The target is a bacterial HMA domain-containing protein.

Target sequence: MNEITLPVTGMTCGGCVNSVHKVLTALPGVQSAEVTLTPGQARVVYDAARVDRPAMVQAVVDAGFGVSD

Starting antibody Fv, with each chain numbered sequentially: VH: EVQLVESGGGLVQPGGSLRLSCAASGFTSSSLNIHWVRQAPGKGLEWVAAIFTAIDETYYADSVKGRFTISADTSKNTAYLQMNSLRAEDTAVYYCSREQGPTVEEVWGQGTLVTVSS VL: DIQMTQSPSSLSASVGDRVTITCRASQDIDEYLAWYQQKPGKAPKLLIYSTDTLQSGVPSRFSGSRSGTDFTLTISSLQPEDFATYYCQQRYNDPQTFGQGTKVEIK

Co-folded model of the target and the binder:
């Protein structure tokens, strides 16, 4: 299992954090996600054979948020 | 530029129903994260409901649970507030609001007035 | 539900004054606190989110701070355009809740 920290932008509420958490954990290959408002980020544990960073970024963007570099 | 326009307000008798619309334009996300907030005449702000379409989740204030339903049609970039069993205390200006994209730029509509009176 | 107790309910001040408005949350809300400005007949305008982060385009005379469950909005030098009603909002849990508002009147 690999681990990545995605810097997430646009989260300002508990519902925002929950939305990012659920879209990430719904991806096949994601084992867990720890999403926080401060700092605005998602710490994701995942199977690199099944999911990659572009897929995680797309899920966050499709939920209405952003990922910075 | 993101804009929100509320519509559907009006005068309705107690026990009646109304459907409010919140039409969004100028954004690129495939999801809608919309909140409804109301303000009774001369009173403060009250949060009413929210929808996060990416996860199909809706949330309600206790004062409206069981009577109001928030929904969305993402193909039309529009959220709705179906208000049933209306009461005099539901009289308010209803605003919708939305956060934009990867920034935290919050957008509000102009409001639509709902009057519940005999 | 999380109650937000805002004080004072109104205040009068002169241009150039330092103004502070407080909100107390009935339980821990972490940093999930926003401040809004509302002028008559207009929608609320977000000033500050996440306790102390200014929304784009908001003048730097506005600032936010936190001590435990006590949150403060400060206007360092009141301007004529700051005549308005101010609200805090917790965004930690649903239902989200607002304070009752503080009307700021310019003498």
């Amino acid at each position: 299992m690999n681990e990545i920290t995605l810097p997430v932008t646009g989260m300002t509420c508990g519902g925002c954090v929950n939305s990012v958490h659920k879209v990430l954990t719904a991806l096949p290959g994601v084992q867990s996600a720890e999403v926080t408002l401060t700092p605005g980020q998602a710490r994701v544990v995942y199977d690199a054979a099944r999911v990659d960073r572009p897929a995680m970024v797309q899920a966050v963007v499709d939920a209405g948020f952003g990922v910075s570099d | 530029e993101v804009q929100l326009v509320e519509s559907g307000g009006g005068l309705v008798q107690p026990g009646g129903s109304l459907r409010l619309s919140c039409a969004a334009s100028g954004f690129t996300s495939s999801s809608l994260n919309i909140h409804w907030v109301r303000q009774a005449p001369g009173k403060g702000l009250e949060w009413v409901a929210a929808i996060f379409t990416a996860i199909d989740e809706t949330y309600y204030a206790d004062s409206v649970k069981g009577r109001f339903t928030i929904s969305a049609d993402t193909s039309k970039n529009t959220a709705y507030l179906q208000m049933n069993s209306l009461r005099a205390e539901d009289t308010a200006v209803y605003y919708c609001s939305r956060e934009q994209g990867p920034t935290v730029e919050e957008v509000w509509g102009q409001g639509t007035l709902v009057t519940v009176s005999s | 539900d999380i109650q937000m107790t805002q004080s004072p309910s109104s205040l009068s001040a002169s241009v150039g004054d330092r103004v502070t408005i407080t909100c107390r949350a009935s339980q821990d809300i972490d940093e999930y606190l926003a401040w809004y400005q509302q002028k008559p007949g207009k929608a609320p305008k977000l000033l500050i989110y996440s306790t102390d982060t200014l929304q784009s385009g908001v003048p730097s005379r506005f600032s936010g701070s936190r001590s435990g469950t006590d949150f403060t909005l400060t206007i360092s030098s009141l301007q004529p355009e700051d005549f308005a009603t101010y609200y805090c909002q917790q965004r930690y849990n649903d239902p989200q809740t607002f304070g009752q508002g503080t009307k700021v009147e310019i003498k």

All structures and binding effects described here are computed, not measured.

What happens with VH S29I, at a CDR-H1 serine that grazes target V61, D62, A63 and G64? The mutant ranks far worse than the starting design, which remains the current lead. No reliable binding pose emerges, so there are no new contacts to inspect. A branched hydrophobic side chain may fit poorly at this edge of the interface.

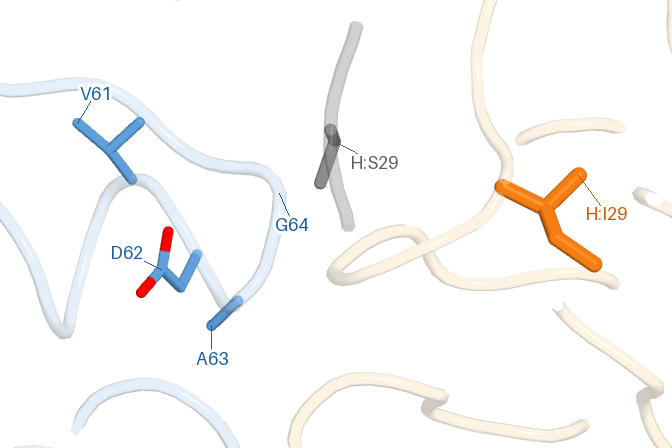
VH S29I laid onto the earlier pose, with the old side chain gray, the new one orange and target V61, D62, A63 and G64 blue. Only one of the repeated predictions is pictured each time, with dashes for its possible hydrogen bonds; a bond that most other predictions lack is treated as absent in the text.

How does VH S31A fare together with VL E31D? VH S31, in CDR-H1, hydrogen bonds to the backbone of target D62, A63 and G64, while VL E31, in CDR-L1, hydrogen bonds to target T38. The pair is expected to enhance affinity and becomes the current lead. VH A31 keeps only a contact with target A63, and VL D31 just brushes target L37 and T38. The lost hydrogen bonds may not have repaid the cost of displacing water, though neither mutation can be credited alone.

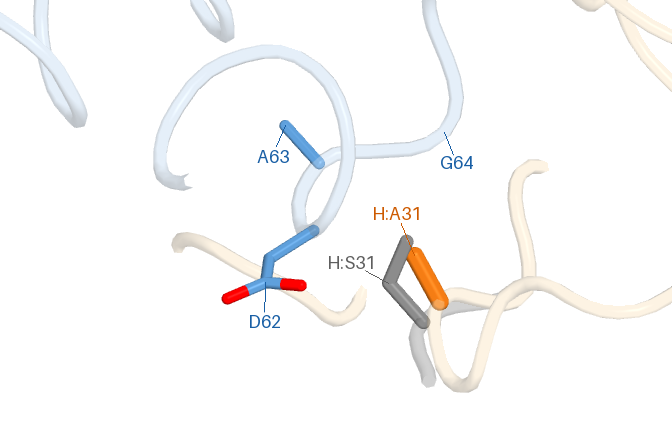
VH S31A beside target D62, A63 and G64.

What does VL R91H do in CDR-L3? The arginine hydrogen bonds to target T12, lies against T12 and C13, and makes a backbone hydrogen bond with target G14. The result is a large predicted loss. Histidine reaches only target T12, and although VH I55 gains target N18, VL Y32 loses target C13 and VL Y49 loses target T12. Arginine's length probably helps seat this whole target loop.

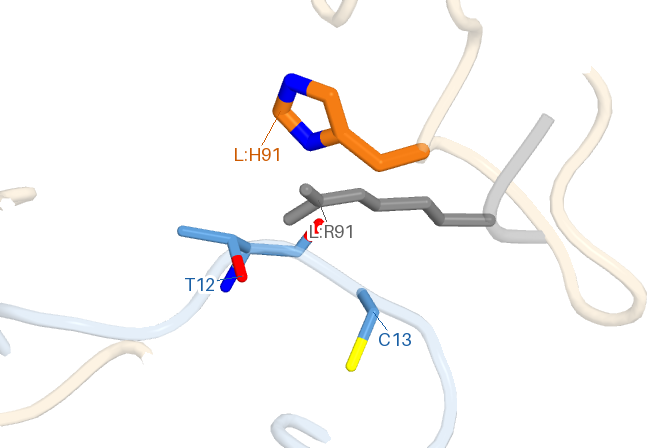
VL R91H beside target T12 and C13.

In CDR-H3, VH P102 rests against target F65, so what follows from VH P102M? Predicted binding is about the same, and the current lead keeps its proline. Methionine lies against target G66 instead, perhaps exchanging one modest packing contact for another.

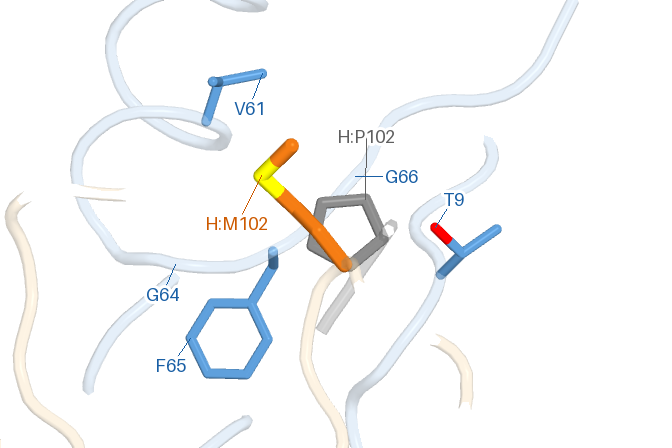
VH P102M near target T9, V61, G64, F65 and G66.

What if VH F52Y is combined with VL Y32R? The CDR-H2 phenylalanine covers target C13, G15 and C16, and the CDR-L1 tyrosine covers target C13, G14, V17 and L37. The modelled interaction gets much weaker, and the pair is set aside. VH Y52 retains only target G15 and VL R32 only target L37, while VH I55 gains target N18 and VL D31 hydrogen bonds to target T38. Reduced packing around the target's cysteines is a plausible cause, but this mutant cannot separate the two mutations.

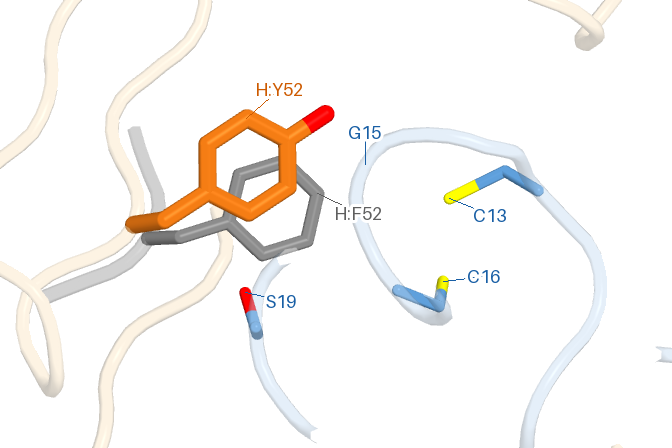
VH F52Y near target C13, G15, C16 and S19.

How does the framework mutation VL Y49W affect a position that leans on target T12? It ranks about level with the current lead and is not kept. Tryptophan still meets target T12. New hydrogen bonds join VL S50 to target T38 and VL R91 to the target T12 backbone, while VH F52 loses target C13. Either aromatic side chain seems adequate here.

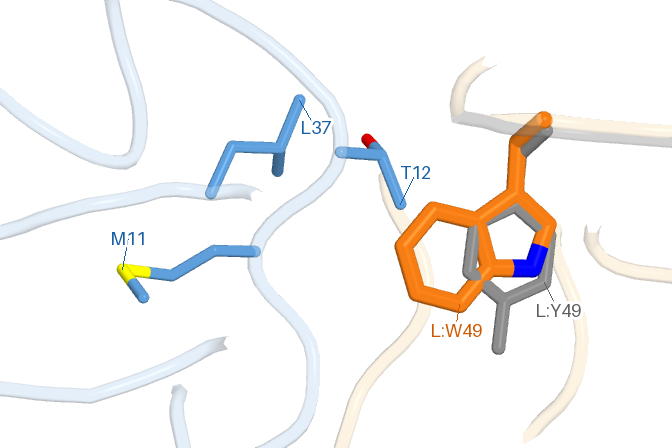
VL Y49W near target M11, T12 and L37.

What comes of VH F52L, which replaces the ring over target C13, G15 and C16 with an aliphatic side chain? This mutant is expected to be a weaker binder. Leucine keeps only target G15, although VH I55 gains target N18 and VH G101 forms a backbone hydrogen bond with target G64. Glycine leaves its backbone exposed, and a flat ring may cover that surface better than a branched chain.

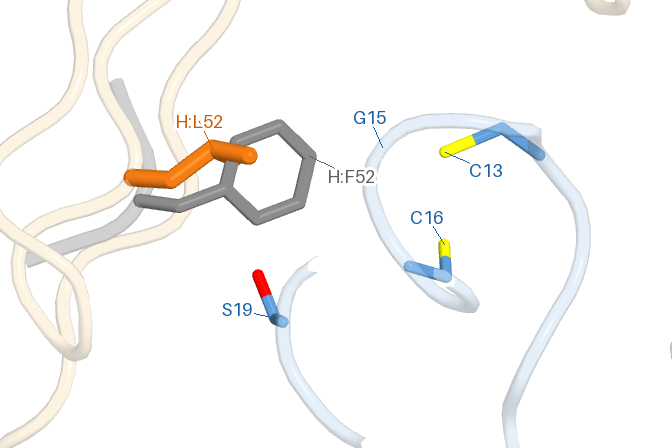
VH F52L near target C13, G15, C16 and S19.

What about VH S29L with VH A54F? The serine skims target V61, D62 and G64, and the CDR-H2 alanine sits against target A63. Together they are expected to reduce affinity sharply, and the complex cannot be placed with confidence. Leucine may repeat the difficulty of isoleucine, or phenylalanine may crowd a space suited to a methyl group, or both.

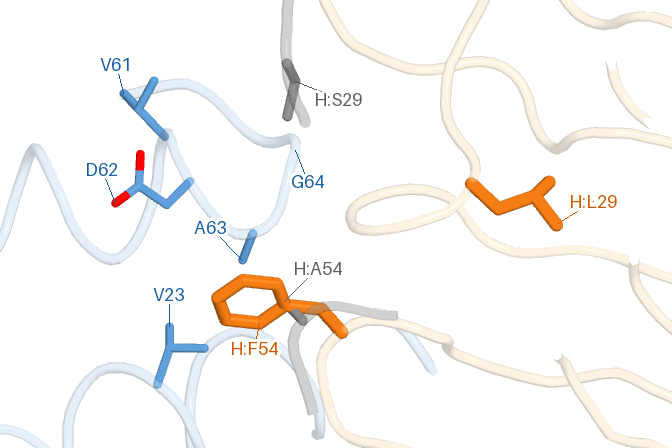
VH A54F and VH S29L near target V23, V61, D62, A63 and G64.

Where do VL Y49L and VL Y92F take the design? The first tyrosine contacts target T12, while the second, in CDR-L3, hardly reaches target G14. The mutant ranks worse than the current lead. VL L49 still touches target T12, as VH E99 now does, and VL F92 meets target L37. These contacts do not explain the decline, and either mutation could be responsible.

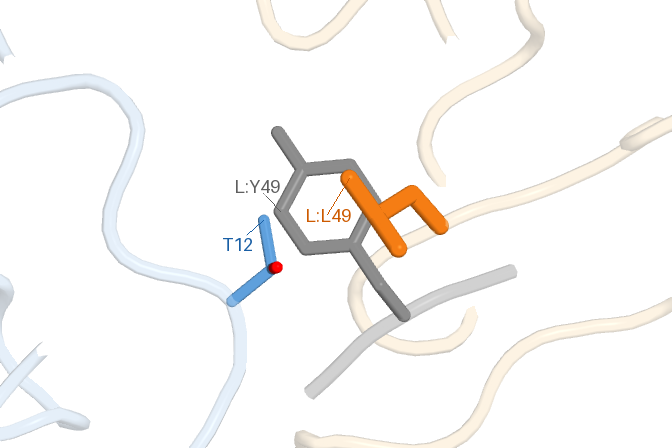
VL Y49L beside target T12.

What is the effect of VH Y59F with VL Y49R? VH Y59, in CDR-H2, hydrogen bonds to target N18, and VL Y49 rests on target T12. The answer is a predicted loss, so both tyrosines stay. Lacking the hydroxyl, VH F59 has no lasting target contact, and VL R49 only grazes target T12. Two contacts fade at once, leaving the share of each uncertain.

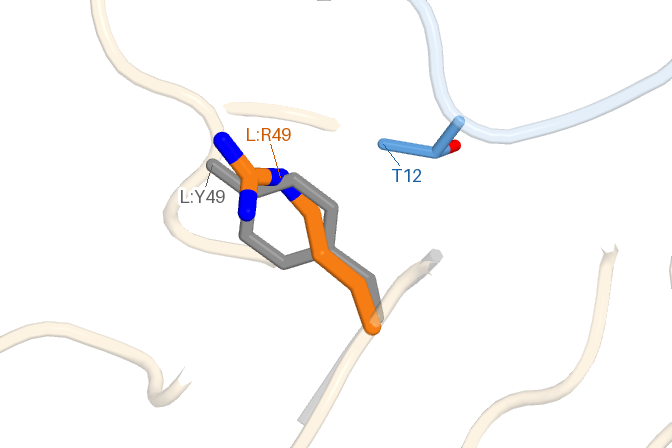
VL Y49R beside target T12.

How does VH S29N fare, placing an amide where serine lightly touches target V61, D62 and G64? Expected affinity is essentially unchanged, and the serine stays. Asparagine makes only faint contact with target V61 and G64. Since it is similar in size to isoleucine, polarity or shape may matter more here than bulk.

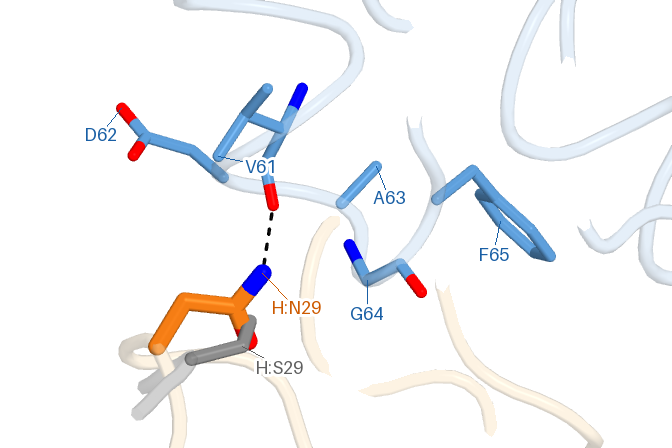
VH S29N near target V61, D62, A63, G64 and F65.

What happens when VH A31G and VH P102A trim two side chains, which touch target A63 and F65 respectively? The modelled interaction gets weaker, and neither is kept. Both positions now hydrogen bond through their backbones, VH G31 to target D62 and VH A102 to target T9. Lost packing could be the cause, as could looser loops, since both mutations give the backbone more freedom.

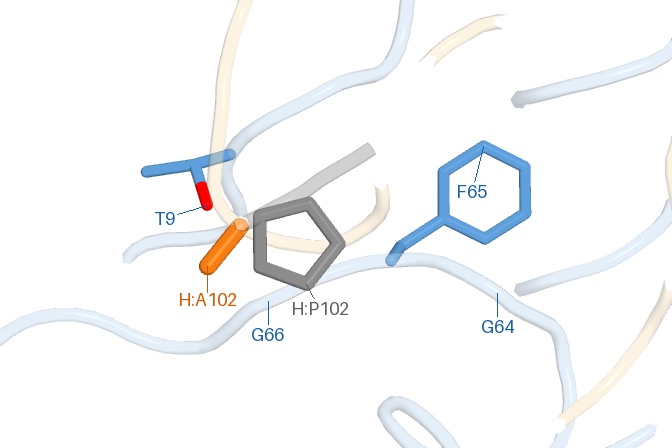
VH P102A near target T9, G64, F65 and G66.

What does the longer amide of VH S29Q do where serine skims target V61, D62 and G64? The mutant ranks about the same, leaving the current lead in place. Glutamine settles against target G64. The position apparently has room for a longer polar side chain but gets little from the contact.

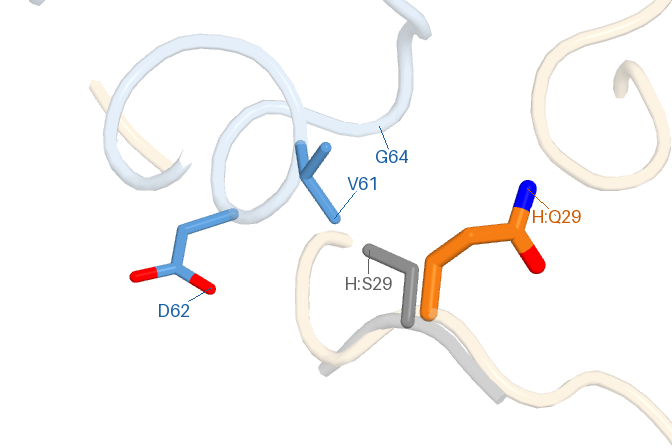
VH S29Q near target V61, D62 and G64.

How does VH F52Y behave alone, adding a hydroxyl to the ring over target C13, G15 and C16? This mutant is expected to be a stronger binder and becomes the current lead. Tyrosine lies against only target G15, VH I55 gains target N18, and VH Y59 loses its hydrogen bond to that residue. Leucine gave similar packing, so contacts alone do not explain the gain, though a flat ring with a polar tip may suit this surface. The result also points to VL Y32R as the likely problem in the earlier pair.

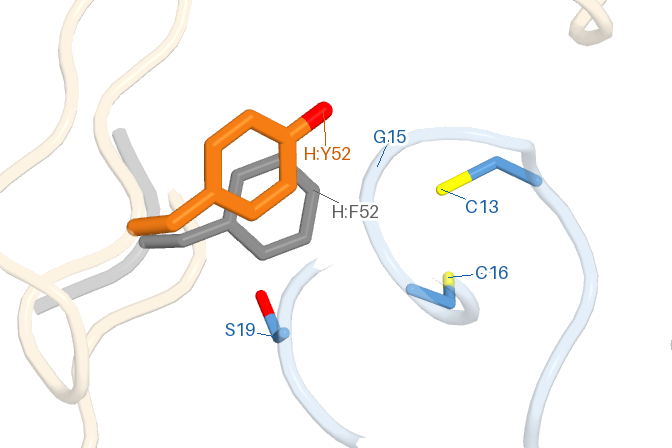
VH F52Y beside target C13, G15, C16 and S19.

What follows from VL Y32K, at the tyrosine spanning target C13, G14, V17 and L37? The predicted loss is large, and the tyrosine stays. No dependable pose is found. As with arginine, a flexible charged side chain is probably a poor substitute for a broad ring on this mostly nonpolar patch.

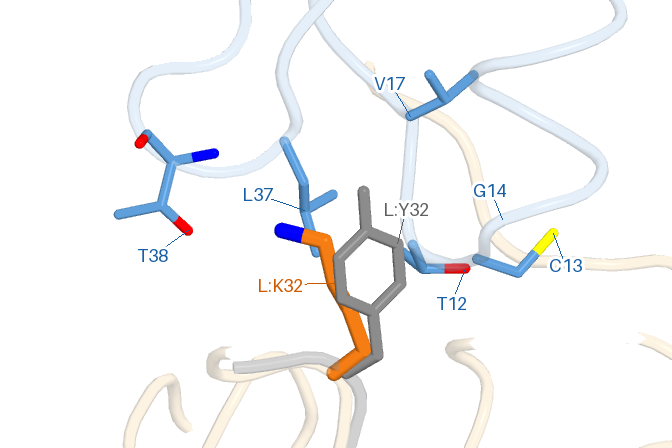
VL Y32K laid onto the earlier pose, near target T12, C13, G14, V17, L37 and T38.

What does VH E99V change in CDR-H3, where the glutamate of the current lead just brushes target C16? It brings a predicted gain, and this mutant becomes the current lead. Valine lightly touches target T12, C16 and F65, while VH S30 and VH G101 gain hydrogen bonds to the backbone of target D62 and G64 respectively. Removing a poorly paired charge may let the neighboring loops settle against the target.

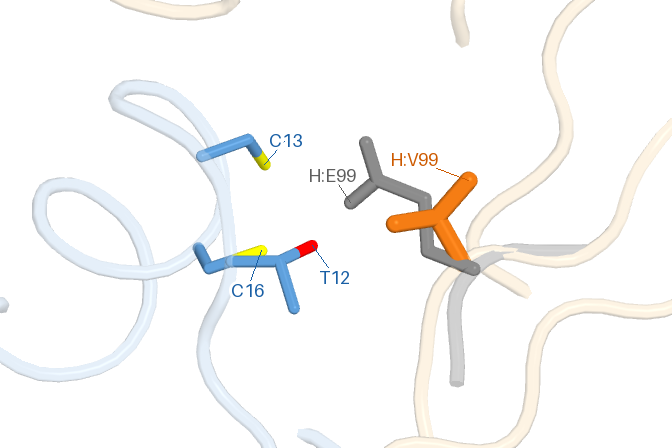
VH E99V near target T12, C13 and C16.

And what of VH S29V, at a serine that now grazes target V61 and G64? It is expected to reduce affinity and is not kept. Valine makes no consistent target contact, and VH N33 loses its hydrogen bond to the backbone of target A63. A branched hydrophobic residue here may disturb CDR-H1, which would fit the isoleucine and leucine mutants as well as the tolerance for amides.

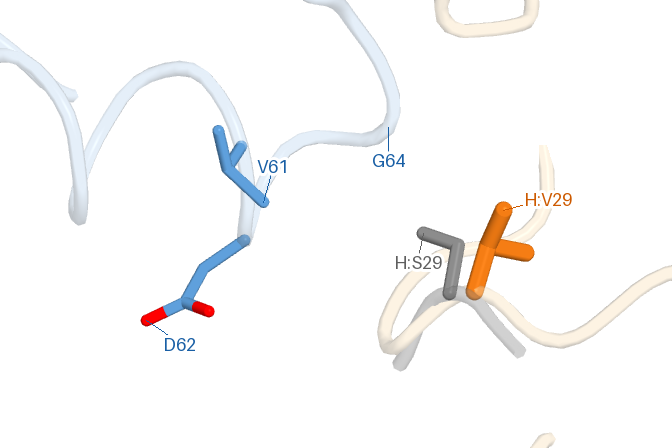
VH S29V near target V61, D62 and G64.

The best design overall carries VH S31A, VH F52Y, VH E99V and VL E31D. It ranks far better than the starting design, and its interface is predicted with confidence.

Final sequence: VH: EVQLVESGGGLVQPGGSLRLSCAASGFTSSALNIHWVRQAPGKGLEWVAAIYTAIDETYYADSVKGRFTISADTSKNTAYLQMNSLRAEDTAVYYCSRVQGPTVEEVWGQGTLVTVSS VL: DIQMTQSPSSLSASVGDRVTITCRASQDIDDYLAWYQQKPGKAPKLLIYSTDTLQSGVPSRFSGSRSGTDFTLTISSLQPEDFATYYCQQRYNDPQTFGQGTKVEIK

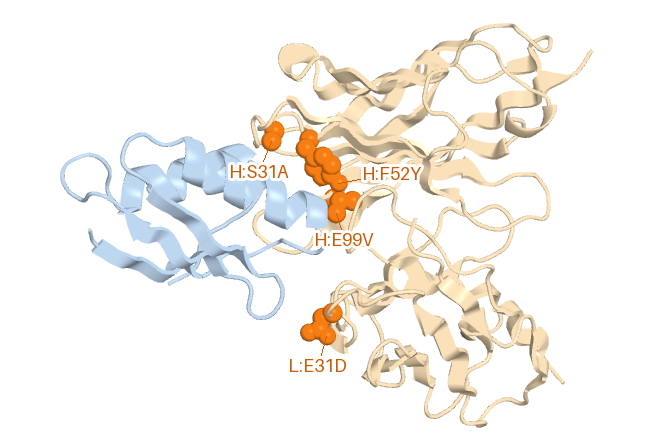
The whole final complex, with the target pale blue, the binder pale orange and side chains that differ from the start as orange spheres.

For this target, the predictions favor close coverage of its stretch from T12 to V17. That means tyrosine at VL 32 over target C13, G14, V17 and L37, arginine at VL 91 along target T12 to G14, and an aromatic ring at VH 52, preferably tyrosine, on target G15. Nearby, valine is favored over glutamate at VH 99, and either tyrosine or tryptophan serves at VL 49.

Around target D62 to G64, the favored design places alanines at VH 31 and VH 54, although neither was tested alone, and hydrogen bonds to the target backbone through VH S30, N33 and G101. VH I55 and E57 meet target N18 and K22, with a salt bridge from the glutamate to the lysine, and VH V104 covers target G10 and T12, but these three positions were never varied.

The predictions argue against a positive charge at VL 32, histidine at VL 91, leucine at VH 52 and branched hydrophobic side chains at VH 29, which is best left polar.